The binder covers a stretch of β-sheet on ApaG, a protein from an unclassified Roseateles, where exposed hydrophobic side chains lie among polar and acidic ones.

The target: MANPCFSCSVAVQSLPEQTHLEQGLYAFSYTLTIENTGDVMAQLIGRHWEITDARGQVQIVDGLAVVGHQPVLAPGQSFQYSSWAQIGTPQGTMRGRFLCVTEACDIFHAEVAEFLLADSASLH

The starting minibinder, 63 residues long: RFSRFNSEFLEKSLRKGLSELKKYKKKLLSLRVYVEPDPDGEGEILVFMRVTKDGEEIYVYVR

This is the structural model for those sequences.
């Protein structure tokens, strides 16, 4: 019996070119690495993000995954992409999940644990 | 960003297409899911393609 699993890791950087302090806008780039750590070939279909600023304001981003692609990953393969978000506070968080399907027609989700959107120079 | 697919609609549509594919009892080798413009209307459709051991391509379309 197949055991589907995608594992996700995230790196975040501030994005000064899209940060507009006079407007209270703070931008962050994030790079996701998605690896098929399961034993069955599977395809990434959709994504759902919850982006929360320090005031508790939530943005939802959801739809087809990702940067115009629905990648197919064999066991041990990975896919990496970058995107960005803009929030109304200097810090916030993101969490989400990917909607996936195996070659055996089984749907599963890959969770992305909550991660911080913050400047690495940190909190002055 | 011109997509009608939110998470809920996507999952519902995906389940519908996969249900149609599961009616085939033959050993199937691959699955590819992708999106095309709807040839008969507005918006987009999901396309499910499967290849059999004999090289036959099977297509299912979901609005």
């Amino acid at each position: 019996m197949a055991n589907p699993c995608f594992s996700c890791s995230v790196a975040v950087q501030s994005l000064p070119e899209q940060t507009h302090l006079e407007q209270g806008l703070y931008a962050f780039s994030y790079t996701l690495t998605i690896e098929n750590t399961g034993d069955v070939m599977a395809q990434l279909i959709g994504r759902h993000w919850e982006i929360t600023d320090a005031r508790g304001q939530v943005q939802i981003v959801d739809g087809l995954a990702v940067v115009g692609h629905q990648p197919v990953l064999a066991p041990g393969q990975s896919f990496q992409y970058s995107s960005w978000a803009q929030i109304g506070t200097p810090q916030g968080t993101m969490r989400g999940r990917f909607l996936c399907v195996t070659e055996a027609c089984d749907i599963f989700h890959a969770e992305v644990a909550e991660f911080l959107l913050a400047d690495s120079a940190s909190l002055h | 960003r011109f997509s009608r697919f939110n998470s809920e609609f996507l999952e519902k549509s995906l389940r519908k297409g996969l249900s149609e594919l599961k009616k085939y009892k033959k050993k199937l080798l691959s699955l590819r899911v992708y999106v095309e413009p709807d040839p008969d209307g507005e918006g987009e459709i999901l396309v499910f393609m499967r290849v059999t051991k004999d090289g036959e391509e099977i297509y299912v379309y979901v609005r």

All structures and outcomes here are computed predictions, not laboratory measurements. Each design is built on and compared with the incumbent, the best so far. Target residues are marked as ApaG's; all others are the binder's.

## Positions 11, 18 and 32

Glu11 touches ApaG's Leu99 and His109, Leu18 its Val101, Cys105 and Ile107, and Arg32 its Val72. What do serine, arginine and methionine in their respective places do to binding?

They greatly impair predicted binding. Ser11 and Met32 only graze the target, while Arg18 keeps ApaG's Cys105 and forms a salt bridge with its Asp106, probably a poor trade for hydrophobic packing.

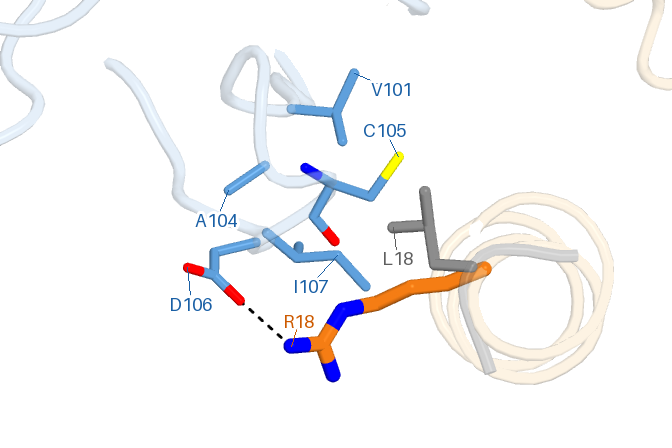
Arginine (orange) in place of Leu18 (gray), with ApaG's Val101, Cys105, Asp106 and Ile107 (blue). Each close-up shows one of several predicted models, with close polar atoms joined by dashes; only those that persist from model to model count as bonds in the text.

## Positions 22 and 35

Lys22 rests on ApaG's Cys105, and Val35 on its Leu64. Can glutamate in place of Lys22, with leucine in place of Val35, at least match the incumbent?

No, it is predicted to fall short. Leu35 keeps its contact, but Glu22 lets go. Either reversed charge or added bulk could be responsible.

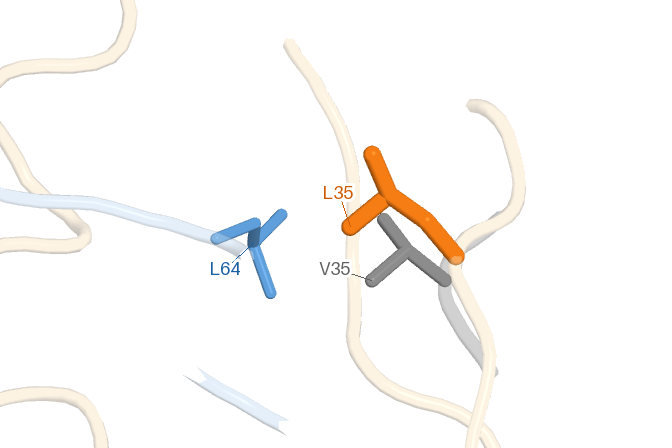
Leucine in place of Val35, beside ApaG's Leu64.

## Position 2

Phe2 has no lasting target contact. Is tyrosine in its place expected to increase affinity?

No real change is expected. The new ring finds no partner either.

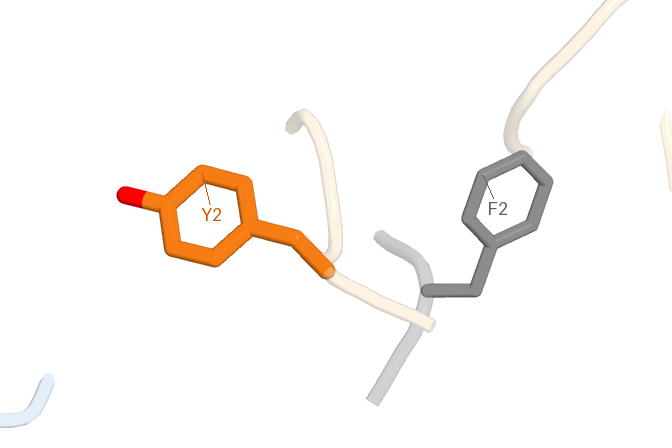
Tyrosine in place of Phe2, with no target residue nearby.

## Positions 15 and 31

Arg15 lies against ApaG's Ile107, and Leu31 against its Val101, Glu103 and Cys105. If you can afford only improvements, does glutamine in place of Arg15, with glutamate in place of Leu31, qualify?

It doesn't; predicted binding drops sharply. Gln15 keeps its contact, while Glu31 exchanges its packing for a backbone hydrogen bond to ApaG's Gln43. A carboxylate probably suits that hydrophobic, acid-edged patch poorly.

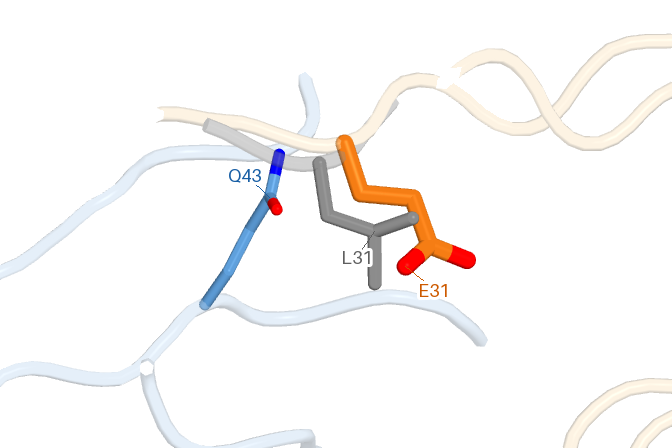
Glutamate in place of Leu31, with ApaG's Gln43.

## Positions 10 and 32

Leu10 nestles among ApaG's Ile45, Leu64 and Leu99, and Arg32 meets its Val72. How do proline in place of Leu10 and leucine in place of Arg32 affect binding?

They impair it in the model. The binder shifts, Pro10 reaches only ApaG's Gly63, and Leu32 skims its Gln70. Proline may both strain the helix and leave a gap.

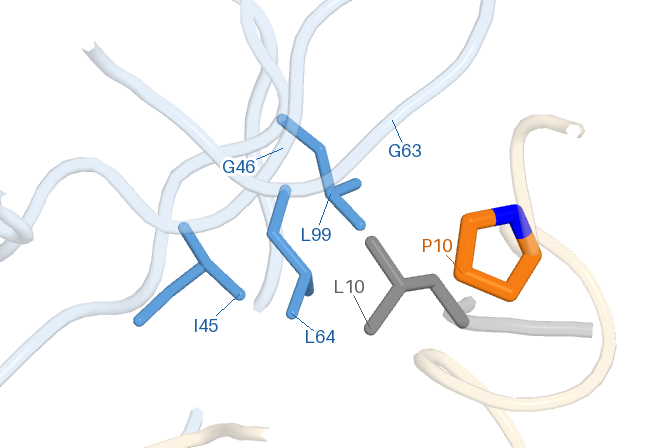
Proline in place of Leu10, with ApaG's Ile45, Gly63, Leu64 and Leu99.

## Positions 14 and 18

Leu14 covers ApaG's Leu99 and Ile107, and Leu18 its Val101, Cys105 and Ile107. Does phenylalanine in place of Leu14, with glutamate in place of Leu18, keep up with the incumbent?

No, predicted binding is weaker. Phe14 reaches ApaG's Val101, Cys105 and Ile107, but Glu18 hardly engages, suggesting again that charge is unwelcome there.

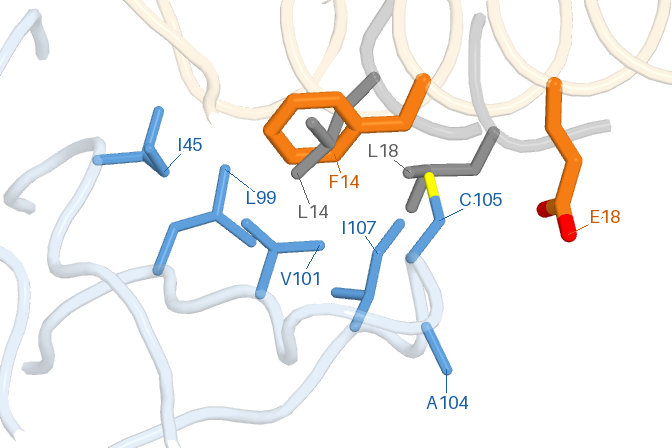
Phenylalanine and glutamate in place of Leu14 and Leu18, with ApaG's Leu99, Val101, Cys105 and Ile107.

## Positions 3, 14 and 32

Ser3 is free of the target, Leu14 touches ApaG's Leu99 and Ile107, and Arg32 its Val72. Should aspartate, tyrosine and leucine in their respective places raise affinity?

No, a large decrease is expected. Asp3 and Leu32 make only glancing contact. Tyr14 settles on ApaG's Val101, Cys105 and Ile107, apparently crowding out Leu18, which loses much of its packing.

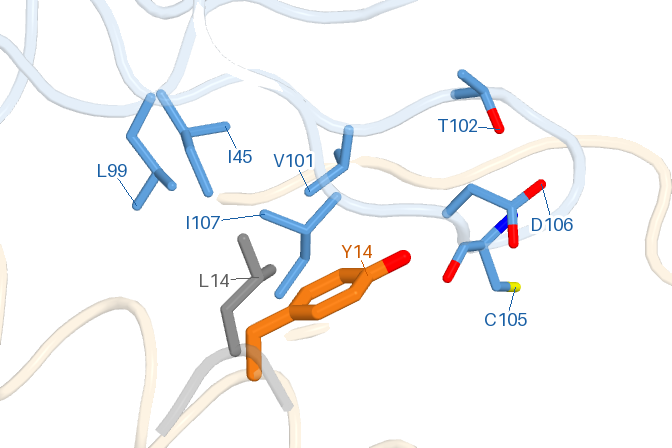
Tyrosine in place of Leu14, with ApaG's Leu99, Val101, Cys105 and Ile107.

## Positions 24, 29 and 49

Of Tyr24, Leu29 and Met49, only Leu29 brushes the target, at ApaG's Glu103. Do proline, serine and histidine in their respective places earn a share of a budget reserved for improvements?

They don't; predicted binding is flat. Their contacts are unchanged, so these positions seem peripheral.

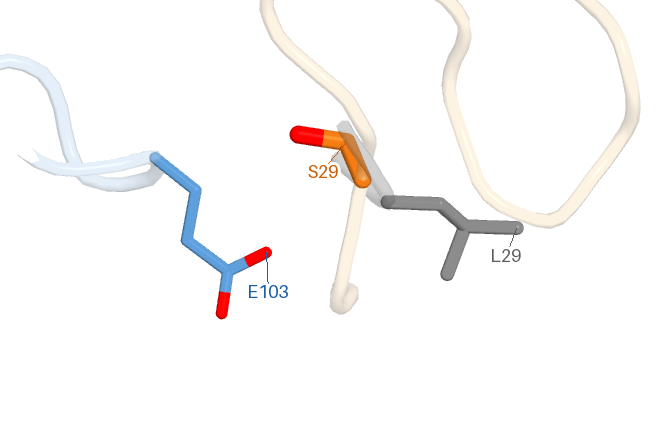
Serine in place of Leu29, near ApaG's Glu103.

## Positions 22 and 29

Lys22 leans on ApaG's Cys105, and Leu29 grazes its Glu103. What happens with threonine in place of Lys22 and histidine in place of Leu29?

Modelled binding stays about the same. His29 remains marginal and Thr22 loses contact, but Arg50 now meets ApaG's Cys105, perhaps compensating.

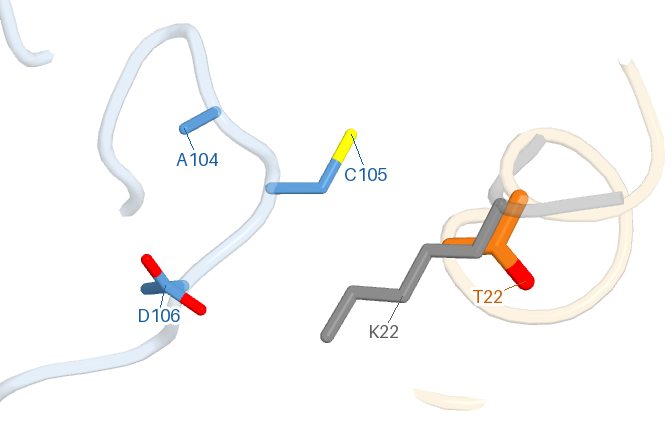
Threonine in place of Lys22, near ApaG's Cys105 and Asp106.

## Positions 15 and 33

Arg15 touches ApaG's Ile107, while Val33 touches its Ile45 and makes a backbone hydrogen bond to its Gln43. Is lysine in place of Arg15, with leucine in place of Val33, at least as good as the incumbent?

No, the prediction is worse. Lys15 keeps its contact, but the binder shifts, and Leu33 adds ApaG's Leu64 and bonds to its Gln70 instead. The longer side chain may displace the strand.

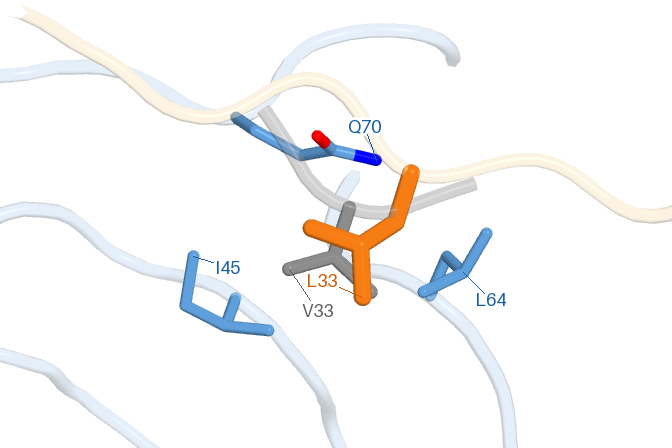
Leucine in place of Val33, with ApaG's Ile45, Leu64 and Gln70.

## Position 28

Leu28 sits in a loop without a stable target contact. Is phenylalanine in its place expected to increase affinity?

Yes, an increase is expected, and this becomes the incumbent. Phe28 has no stable partner either, so the contacts don't explain the gain.

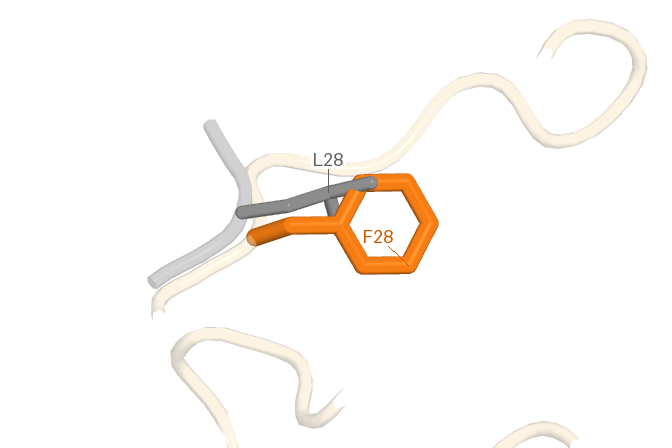
Phenylalanine in place of Leu28, with no target residue nearby.

## Positions 3, 6 and 50

In the new incumbent, Ser3 skims ApaG's Leu64, Asn6 skims its Asp62, and Arg50 hydrogen-bonds to its Glu103 backbone. If only gains are worth paying for, do lysine, serine and alanine in their respective places qualify?

They do; predicted binding rises, and all three swaps carry forward. Lys3 and Ala50 stand clear, and Ser6 stays marginal. The binder shifts, bringing Ser7 against ApaG's His48 and Leu14 against its Val101. That reseating may help, though no single swap can be credited.

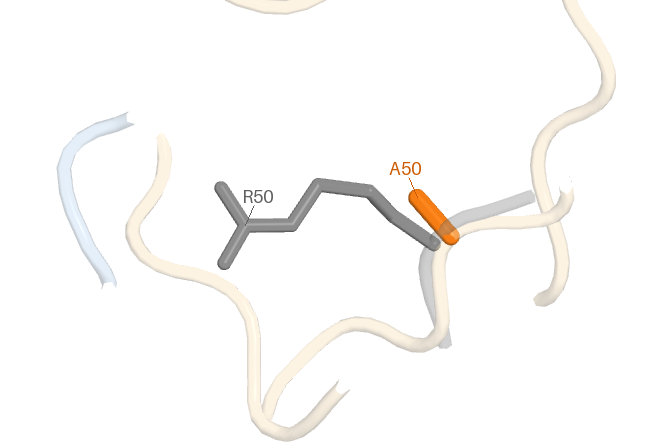
Alanine in place of Arg50, with no target residue nearby.

## Positions 29, 31 and 53

Leu29 now brushes ApaG's Met41 and Val72, Leu31 makes a backbone hydrogen bond to its Gln43, and Lys53 a salt bridge with its Glu103. What do asparagine, tyrosine and phenylalanine in their respective places do?

They weaken predicted binding. Tyr31 spreads over ApaG's Val101, Thr102, Glu103 and Cys105, but Asn29 and Phe53 disengage. The lost salt bridge may contribute.

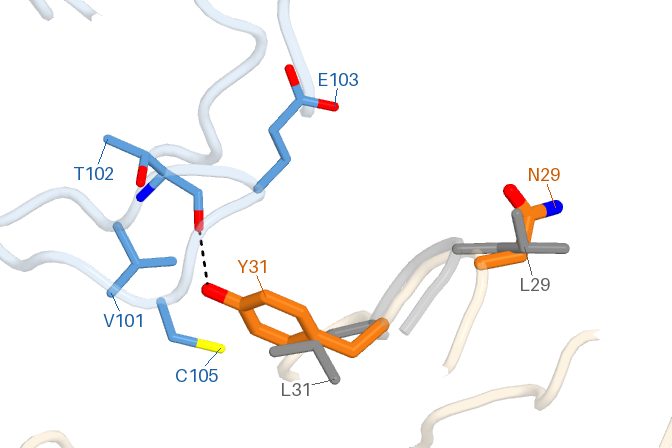
Tyrosine and asparagine in place of Leu31 and Leu29, with ApaG's Val101, Thr102, Glu103 and Cys105.

## Positions 14 and 53

Leu14 spans ApaG's Leu99, Val101 and Ile107, and Lys53 pairs with its Glu103. Does alanine in place of Leu14, with isoleucine in place of Lys53, meet the incumbent's standard?

No, it falls short in the model. Ala14 scarcely reaches the surface and the salt bridge disappears; either loss could matter.

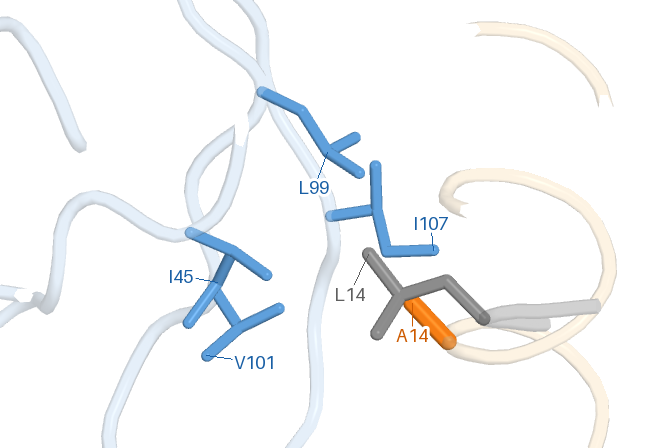
Alanine in place of Leu14, with ApaG's Leu99, Val101 and Ile107.

## Position 18

Leu18 still fits among ApaG's Val101, Cys105 and Ile107. Should tryptophan in its place increase affinity?

No, a large decrease is expected. Trp18 keeps only ApaG's Cys105, the binder shifts, and Glu11 loses its hydrogen bond to ApaG's His109. The ring is probably too bulky.

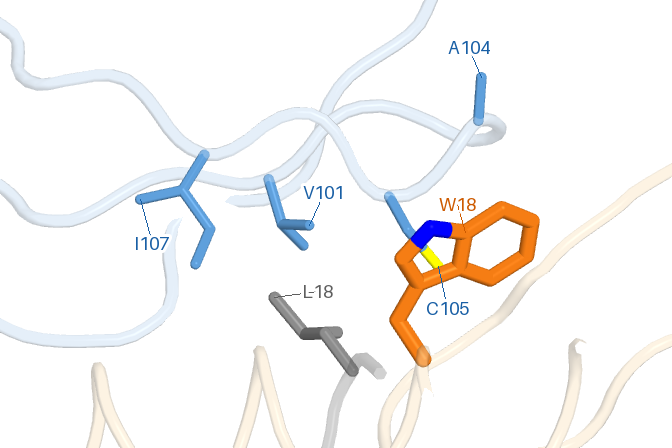
Tryptophan in place of Leu18, with ApaG's Val101, Cys105 and Ile107.

## Position 33

Val33 now touches ApaG's Ile45 and Leu64, with a backbone hydrogen bond to its Gln70. Does isoleucine in its place make a shortlist of improvements?

It doesn't; computed binding goes down. Ile33 meets ApaG's Ile45 and Val101 and bonds to its Gln43, while Lys27 loses a salt bridge to ApaG's Glu103. Even one extra carbon may disturb the fit.

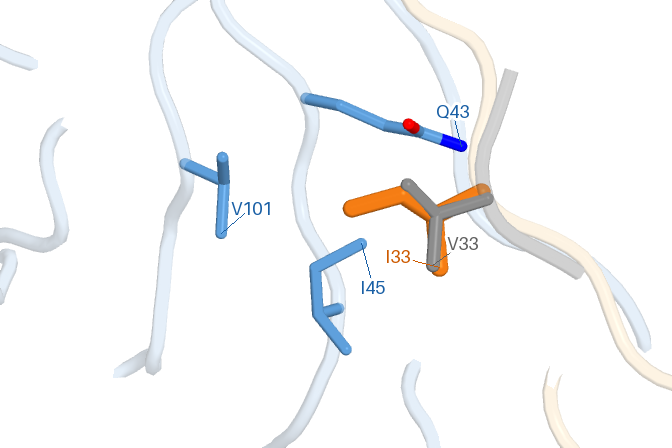
Isoleucine in place of Val33, with ApaG's Gln43, Ile45 and Val101.

## Position 31

Leu31 has its backbone hydrogen bond to ApaG's Gln43. How does asparagine in its place affect binding?

It severely impairs predicted binding. Asn31 lies against ApaG's Glu103 and Cys105, while Leu14 loses ApaG's Val101 and Lys27 its salt bridge. A hydrophobic side chain here probably helps seat the binder.

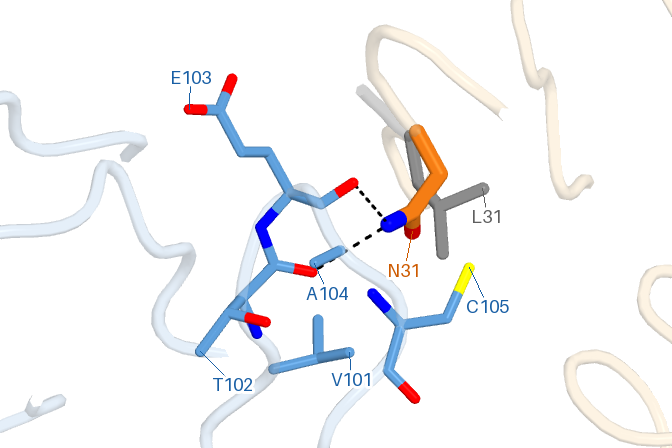
Asparagine in place of Leu31, with ApaG's Val101, Glu103 and Cys105.

## Positions 5 and 7

Phe5 grazes ApaG's Asp62, while Ser7 makes a backbone hydrogen bond to that residue and touches ApaG's His48. Does alanine in place of each at least equal the incumbent?

Yes, it is predicted to surpass it, and both swaps stay. Ala7 keeps those contacts, while Ala5 and Lys3 bond backbone to backbone with ApaG's Gly63 and Leu64, respectively. Smaller side chains may let the loop lie closer.

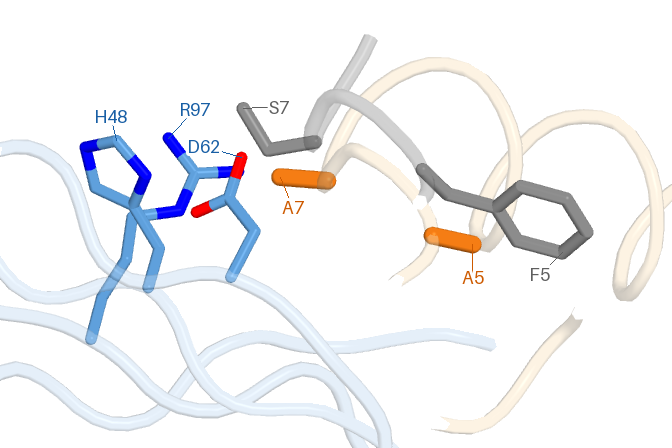
Alanines in place of Phe5 and Ser7, with ApaG's His48, Asp62 and Arg97.

## What ApaG asks of a binder

That last design is the best overall, predicted to bind far better than the start. It carries Lys3, Ala5, Ser6, Ala7, Phe28 and Ala50.

Its sequence: RFKRASAEFLEKSLRKGLSELKKYKKKFLSLRVYVEPDPDGEGEILVFMAVTKDGEEIYVYVR

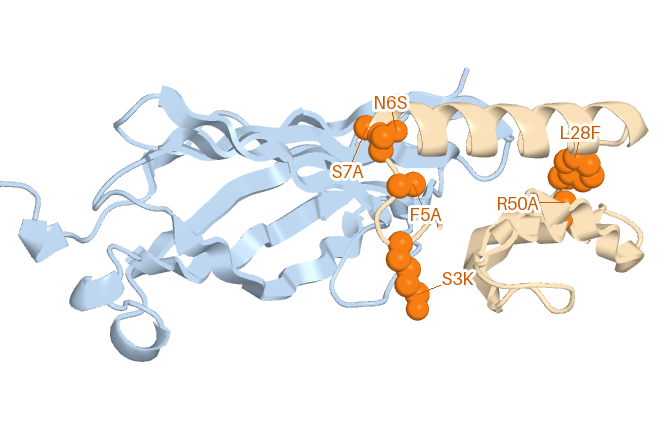
The final complex, with ApaG pale blue, the binder pale orange and the changed side chains as orange spheres.

The predictions favor a helix that lays medium-sized aliphatic side chains, Leu10, Leu14 and Leu18, across ApaG's Ile45, Leu64, Leu99, Val101, Cys105 and Ile107. Alongside them, Glu11 hydrogen-bonds to ApaG's His109 and Arg15 rests on its Ile107. On the binder's strand, they favor leucine at 31, by ApaG's Val101, and compact valine at 33, by its Ile45, with Val35 covering its Leu64. Small residues at 5 and 7, tested only together, seem to allow backbone pairing beside ApaG's Asp62.

The predictions most clearly disfavor a bulky ring at 18, a polar side chain at 31 and extra bulk at 33. Designs with several swaps also caution against charge at 18 or 31, proline at 10, and either shrinking Leu14 or making it aromatic.